Interviewer: A tryptophan sits on a helix in this site, alongside strands rich in valine and isoleucine. The target is the vacuolar H+-transporting two-sector ATPase F subunit from Actinomycetes: MGRVAVIGERDLVTGWSLAGALVCPAEDPEQVRRAWRDLGPEVTVVILTAAADRSLGSGRVGRPLTVVIPE

The starting binder is a nanobody: EVQLLESGGGEVQPGGSLRLSCAASGFTFSSYFMSWYRQAPGKQREWVSIILTNGIALYAESVKGRFTISRDNAKNTLYLQMSSLRAEDTAVYYCARARPGKLAFLPENIAYWGQGTLVTVKP

Predicted structure:
């Protein structure tokens, strides 16, 4: 099936590799946008830290689905 | 106060099935990722599965294809349907919720654990 990726601050996202997710550390808005842009088509779900979600803003519709880690 | 109460454990033969439940109270259940962990005798607790707020589930490789995590947000209840059980699945199973803003499936990030329910798969 599709892959799950996680974007956000390194200390918050590193452990997701235990679940087989593609871990994309990103510490600032530009890094978040780059990670988002560089996602391959196999990624169907993206888990975002709250800061990463704020960096991407609104306007994301369709694929991939996003889920924000609760603050 | 946050409470998590697991139930549904018992003895089962290899190849058998069990369904675990975790009744949650004291927080907005639908707003949190929820996890199952297990601890076999003499071993450290290990992550089993996590379910995200939108219902998407992830599993440890050792249980993928055999276990199904689900949630019923209206009943504040987390479930783990276990099938094709093996002796190595014998453990106390715990329902868990992470600290706000933390990853739910690292044990050091878990703020709340249930008391556990014992699953024994006979040899």
């Amino acid at each position: 099936m599709g892959r799950v990726a996680v974007i956000g601050e390194r200390d918050l996202v590193t452990g997701w590799s235990l679940a087989g997710a593609l871990v994309c550390p990103a510490e600032d808005p530009e890094q978040v946008r780059r990670a988002w842009r560089d996602l391959g088509p196999e990624v169907t779900v993206v888990i975002l830290t709250a800061a990463a979600d704020r960096s991407l803003g609104s306007g994301r519709v369709g694929r991939p689905l996003t889920v924000v880690i609760p603050e | 106060e946050v409470q998590l109460l697991e139930s549904g454990g018992g003895e089962v033969q290899p190849g058998g099935s069990l369904r675990l439940s975790c009744a949650a109270s004291g927080f907005t259940f639908s707003s949190y990722f929820m996890s199952w962990y297990r601890q076999a005798p003499g071993k450290q607790r290990e992550w089993v599965s996590i379910i995200l707020t939108n219902g998407i589930a992830l599993y440890a490789e050792s249980v993928k294809g055999r276990f199904t995590i689900s949630r019923d947000n209206a009943k504040n209840t987390l479930y783990l349907q276990m099938s094709s059980l093996r002796a190595e699945d014998t453990a106390v199973y715990y329902c868990a919720r992470a600290r706000p803003g933390k990853l739910a499936f690292l044990p050091e990030n878990i703020a709340y654990w249930g008391q556990g329910t014992l699953v024994t798969v006979k040899p």

How do they meet?

Designer: Every structure and outcome here is computed, and no binding has been measured. With each chain numbered sequentially, not by an antibody scheme, that tryptophan is target W16. Against it lie binder F33 in CDR1, L52 and L58 in CDR2, and L103 and F105 in CDR3. CDR2 also reaches the target's strands, and the binder's framework W47 rests on target A19.

Interviewer: What happens with G101E and K102I, in CDR3?

Designer: The mutant ranks about the same, so the start remains the running best. Position 101 loses its backbone hydrogen bond to target P70, and binder L103 leaves target W16. In exchange, I102 settles against target D11 through T14, making a backbone hydrogen bond with L12, and binder P100 meets target P70. The gains and losses seem to cancel.

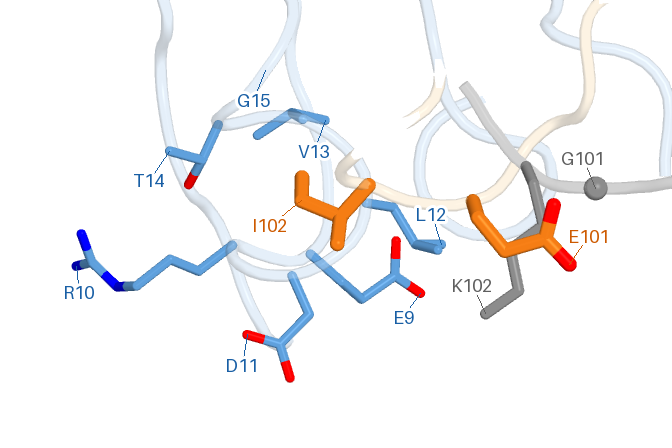
K102I and G101E near target D11 to T14, with the old binder laid onto the new pose, old side chains in gray, new ones in orange and target residues in blue. Here and below, any dashes link polar atoms that lie close in one sampled model; the description keeps to bonds found in a majority of the models.

Interviewer: And F33W with T53L?

Designer: Predicted affinity is far lower. Binder F33 lies against target W16, V67, I69 and P70, while T53 in CDR2 only grazes target V67. The mutant cannot be placed reliably, so there are no new contacts to read. Tryptophan may be too bulky for that hydrophobic patch, but either mutation could be responsible.

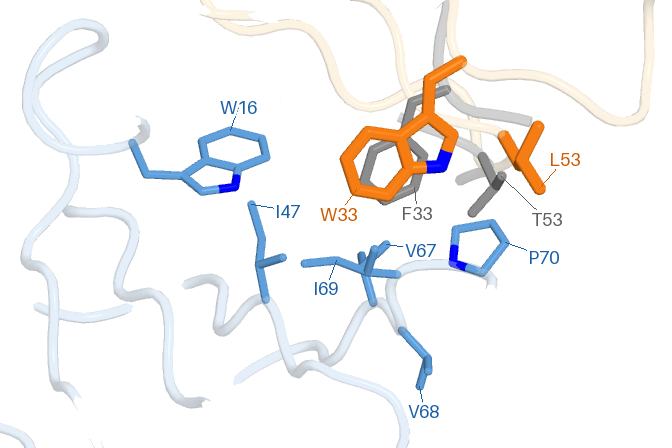
F33W and T53L beside target W16, V67, I69 and P70.

Interviewer: How about F33H and F105L?

Designer: That pair ranks far worse, with no dependable pose. Binder F105 normally covers target G15, W16, L18 and A19 on the helix. Both phenylalanines touching W16 change together, so their effects can't be separated here.

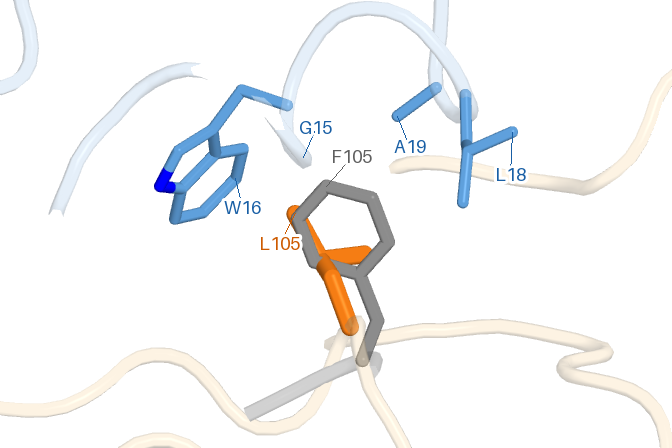
F105L laid onto the earlier pose, by target G15, W16, L18 and A19.

Interviewer: What do N54S, G101D and F105V give?

Designer: Computed binding goes down, and the docking is uncertain. Binder N54 had rested on target V67, G101 had bonded to target P70, and F105 had covered the helix. Shorter side chains at 54 and 105 may bury less surface, and aspartate restricts a backbone that glycine leaves flexible.

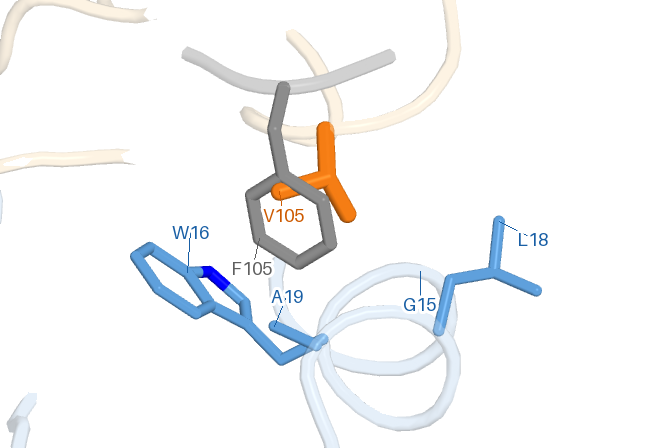
F105V facing target G15, W16, L18 and A19.

Interviewer: Take F33V, N54I and L103Y together.

Designer: They come out far behind in the prediction, without a trustworthy placement. Binder F33 and L103 had shared target W16, and N54 had touched target V67. Valine is hydrophobic but lacks the ring's reach, which could matter, though the other mutations cloud the reading.

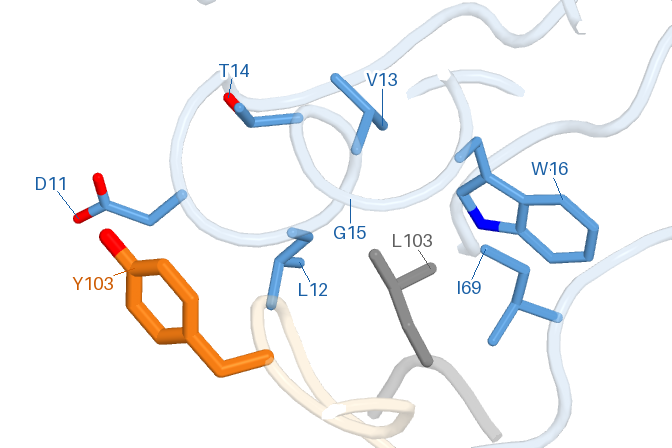
L103Y laid onto the earlier pose, near target L12, G15, W16 and I69.

Interviewer: What does A98P do alone?

Designer: The modelled interface improves, and this mutant becomes the running best. Neither alanine nor proline at this spot, at the base of CDR3, keeps contact with the target, so contacts don't explain it. Proline limits backbone motion and might steady the loop in a useful shape.

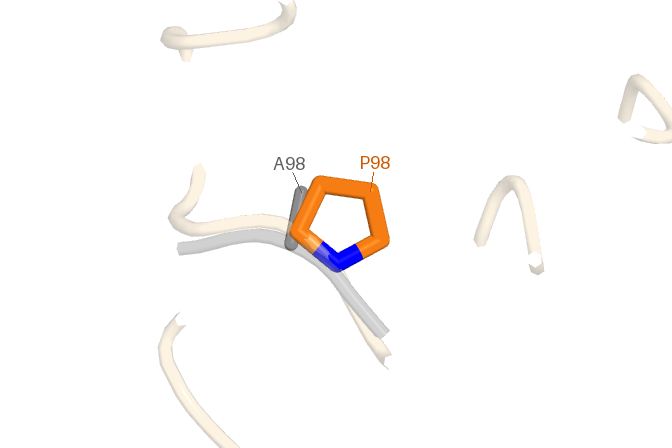
A98P, with no target residue close enough to be drawn.

Interviewer: On that background, what about F33M and A104Y?

Designer: Computed binding drops sharply, and no convincing pose emerges. Methionine replaces the flat ring on target W16 with a flexible chain. Binder A104, in CDR3, only brushes target G15, where a tyrosine might crowd the helix. Either could contribute.

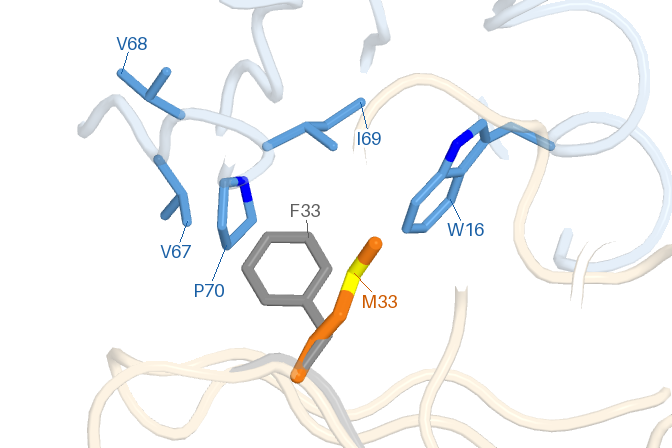
F33M laid onto the earlier pose, among target W16, V67, I69 and P70.

Interviewer: And F33H by itself?

Designer: It ranks far worse, and this mutation alone is enough to leave the pose unresolved. Histidine is aromatic too, but smaller and more polar. I infer that the patch formed by target W16, V67, I69 and P70 favors a nonpolar ring of phenylalanine's size, since burying histidine's nitrogens without hydrogen-bond partners is costly.

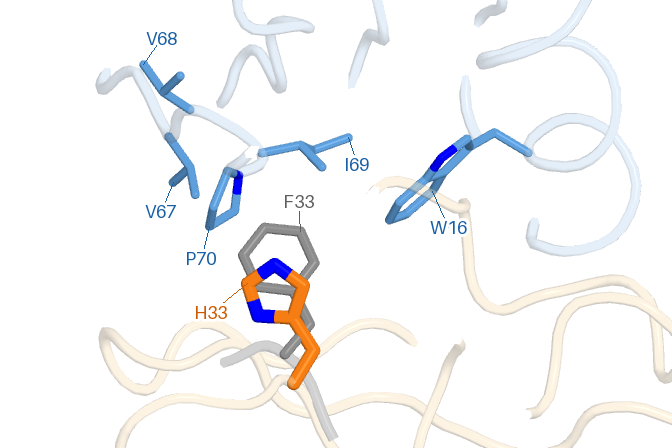
F33H next to target W16, V67, I69 and P70.

Interviewer: How do I56R, K102R and N109H fare?

Designer: Predicted affinity is higher, and all three join A98P in the running best. In CDR2, I56 had leaned on target V45. R56 instead lies against target V4 and hydrogen-bonds to T44 and the backbone of G2. Arginine's hydrocarbon stem and polar tip plausibly suit this mixed surface.

In CDR3, R102 meets target L12, where the lysine had no lasting contact, while position 109 has none before or after. Binder F33 also gains target I47, and binder L52 loses target V67. No single mutation can take the credit.

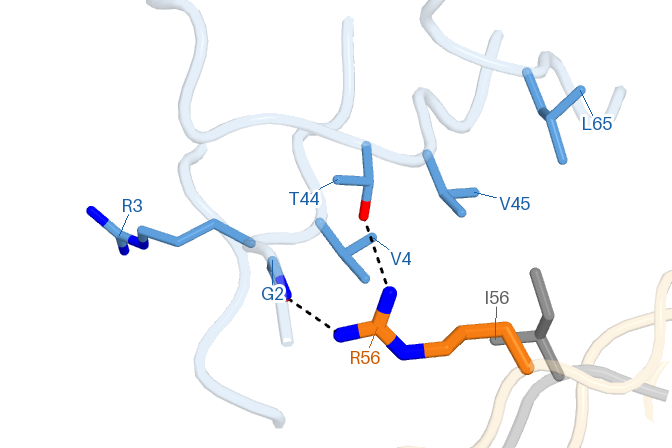
I56R near target G2, V4, T44 and V45.

Interviewer: What comes of Y32G with I50M?

Designer: The modelled interface deteriorates. Position 32 in CDR1 still skims target P70, and position 50 in CDR2 still sits on target W16, but binder F33 loses its contact with target I47. The effect may be indirect, with one or both original residues helping to position that ring.

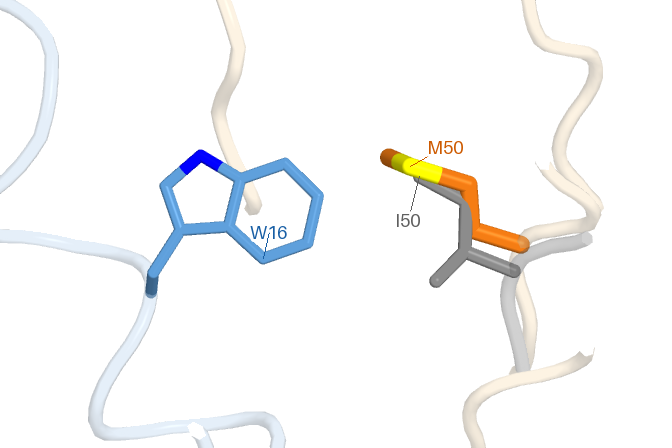
I50M beside target W16.

Interviewer: Suppose the mutations are F33H, R56I and P100S.

Designer: That mutant falls far behind in the prediction and has no reliable pose. It gives up the arginine that bonds to target G2 and T44, and the CDR3 proline resting on target E71. F33H was already very damaging alone, so this says little about the other two.

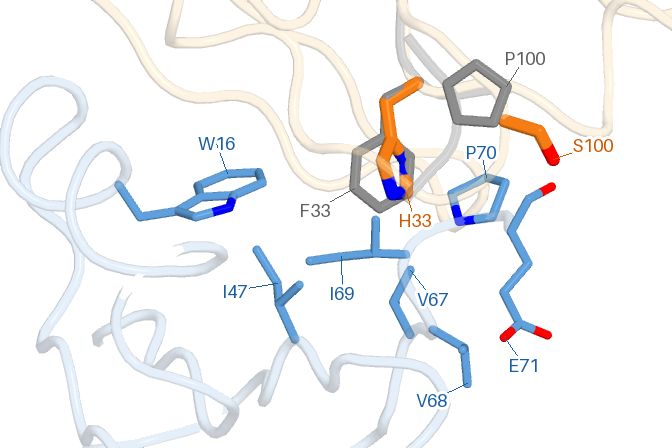
F33H and P100S laid onto the earlier pose, near target W16, I47, P70 and E71.

Interviewer: And F33H and R56I with F105L?

Designer: Predicted affinity is again far lower, with the binder's position unsettled. The phenylalanines on target W16 are both replaced, and isoleucine cannot make the arginine's side-chain hydrogen bonds. Their shares of the loss are unknown.

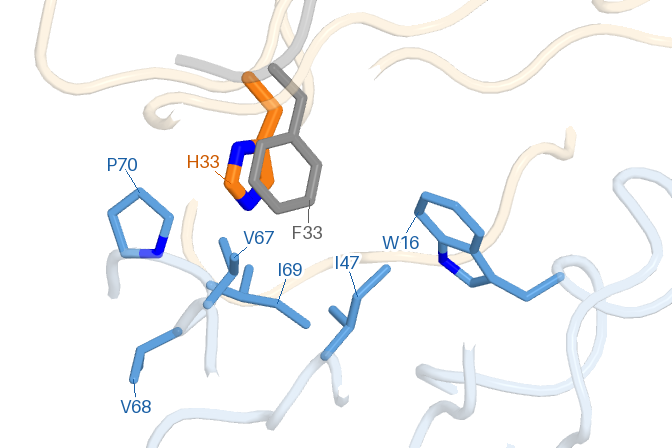
F33H among target W16, I47, V67, I69 and P70.

Interviewer: What about I50L, T53V and P100A?

Designer: Computed binding goes down steeply. Before, binder I50 touched target W16, T53 grazed target V67, and P100 met target E71. Afterwards there is no credible complex to inspect. Altered branching at 50 or a looser CDR3 might explain why such mild-looking mutations cost so much, but that is conjecture.

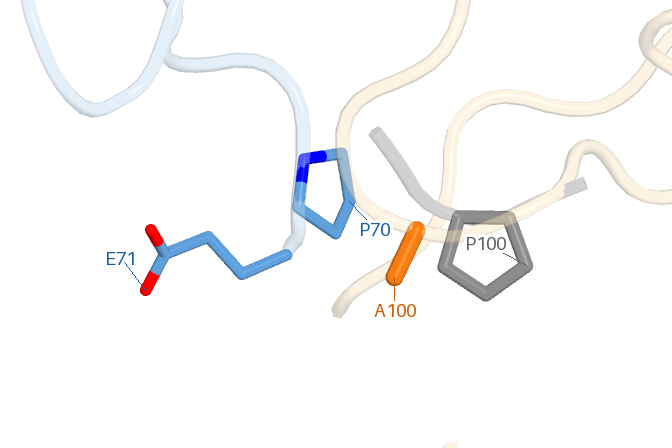
P100A by target P70 and E71.

Interviewer: Where do L103V and L106N land?

Designer: They come out ahead in the prediction, and both enter the running best. V103 lies against target W16 as the leucine did, and position 106 makes no persistent target contact either way, so the contacts offer no explanation. Perhaps the compact valine fits CDR3 better, or asparagine is more comfortable in solvent.

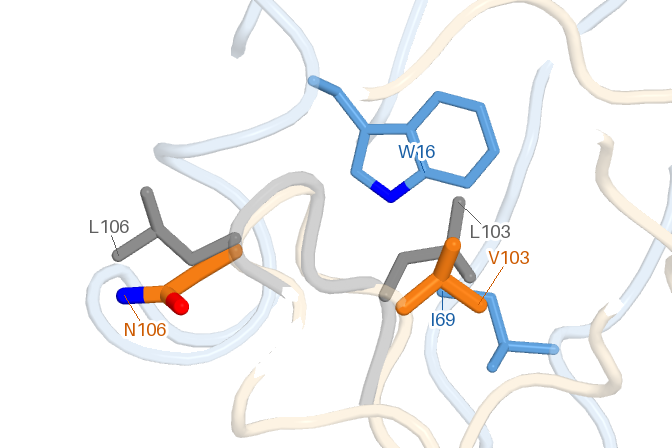
L103V and L106N with target W16 and I69.

Interviewer: How does the mutant with Y32E, L58I and Y59E compare?

Designer: Predicted affinity is essentially unchanged, and the mutations aren't kept. E32 skims target P70 as before, and position 59 in CDR2 loses only a faint touch on target A19. I58 holds target V4 and A19 but leaves W16, while binder L52 trades target W16 for V67. The charges are probably tolerated because they sit at the rim.

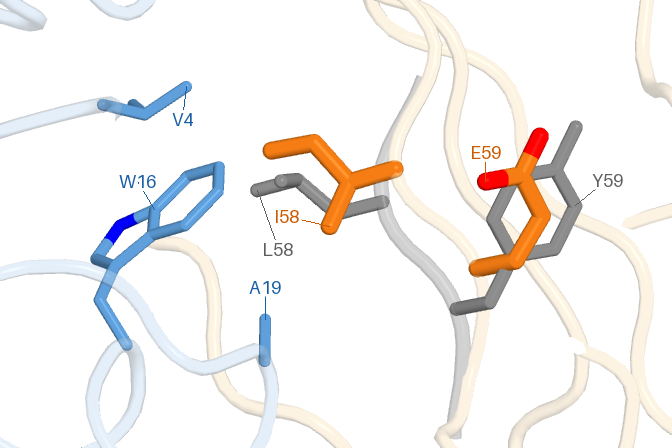
L58I and Y59E near target V4, W16 and A19.

Interviewer: And L52G, L58I and G101E?

Designer: The modelled interface deteriorates severely, leaving no clear pose. Binder L52 had bridged target W16 and I47, L58 had covered target V4, W16 and A19, and G101 had bonded to target P70. L58I and G101E each appeared in a neutral mutant, so suspicion falls on removing the side chain at 52. Their companions differed then, however, and L52G isn't isolated.

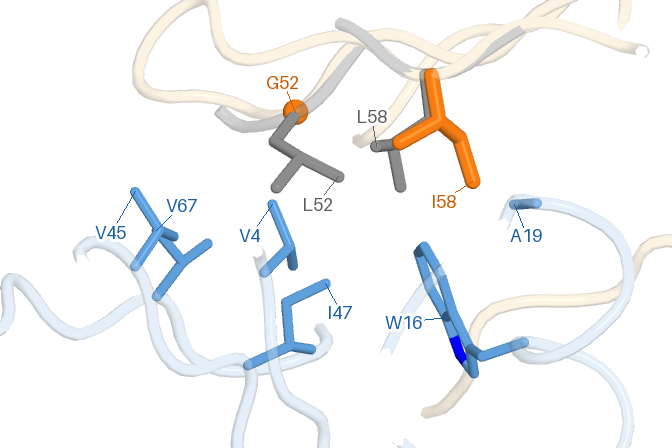
L58I and L52G laid onto the earlier pose, by target V4, W16, A19 and I47.

Interviewer: What happens with T53W, N54W and R56W?

Designer: The mutant ranks far worse and can't be docked with confidence. Binder T53 and N54 sit by target V67, and R56 by now lies along target M1 and V4 while bonding to the G2 backbone. So much added bulk may overcrowd CDR2, besides removing the arginine's polar tip.

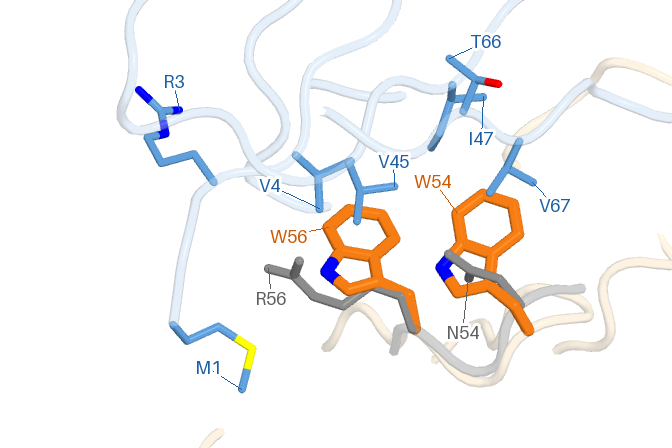
R56W and N54W laid onto the earlier pose, near target M1, V4, V45 and V67.

Interviewer: And F105L by itself?

Designer: Computed binding falls a long way, and the pose becomes unreliable through this mutation alone. Binder F105 spreads over target G15, W16 and A19. Glycine and alanine leave a shallow surface beside the tryptophan, which a flat ring probably covers better than a branched aliphatic chain. That also fits the setback in the mutant containing F105V.

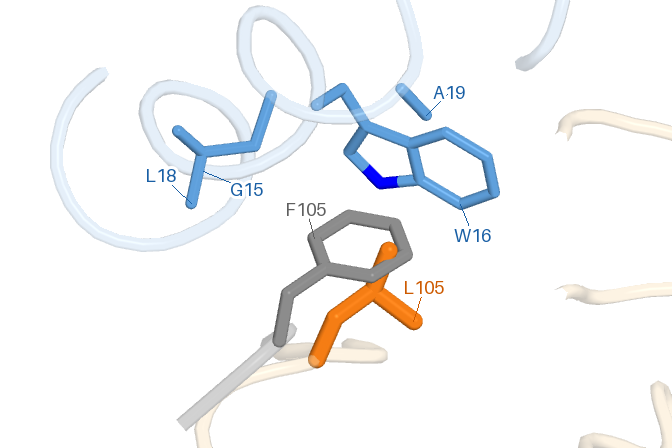
F105L laid onto the earlier pose, facing target G15, W16, L18 and A19.

Interviewer: Which design is best overall?

Designer: The one carrying I56R, A98P, K102R, L103V, L106N and N109H. It ranks far better than the start, and its predicted interface is moderately confident. Its sequence is: EVQLLESGGGEVQPGGSLRLSCAASGFTFSSYFMSWYRQAPGKQREWVSIILTNGRALYAESVKGRFTISRDNAKNTLYLQMSSLRAEDTAVYYCARPRPGRVAFNPEHIAYWGQGTLVTVKP

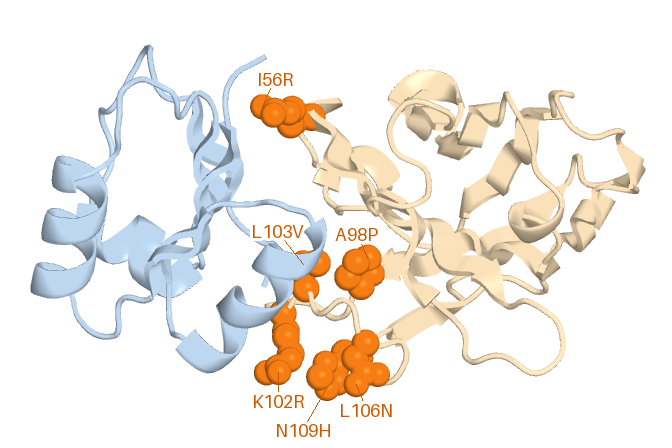
The whole final complex, with the target in pale blue, the binder in pale orange and side chains that differ from the start as orange spheres.

Interviewer: So what does this target want from a binder?

Designer: The predictions favor a hydrophobic collar around target W16. The firmest preferences are phenylalanine at binder position 33, reaching from W16 to target I47, V67, I69 and P70, and phenylalanine at 105, over target G15 and A19. The binder's aliphatic I50, L52, L58 and V103 complete the collar.

They also favor proline at 98, apparently for loop shape. At the edges, arginines at 56 and 102 reach the target's N-terminus and L12, though their support comes from a combined mutant, as does that for V103 and N106. Binder G101 adds a backbone hydrogen bond to target P70, and rim positions 32 and 59 seem able to take a charge.

The predictions argue against histidine at 33 and leucine at 105, and every other mutant replacing either ring also falls behind. More tentatively, they argue against stripping the side chain from 52, crowding CDR2 with tryptophans, or disturbing I50 and P100.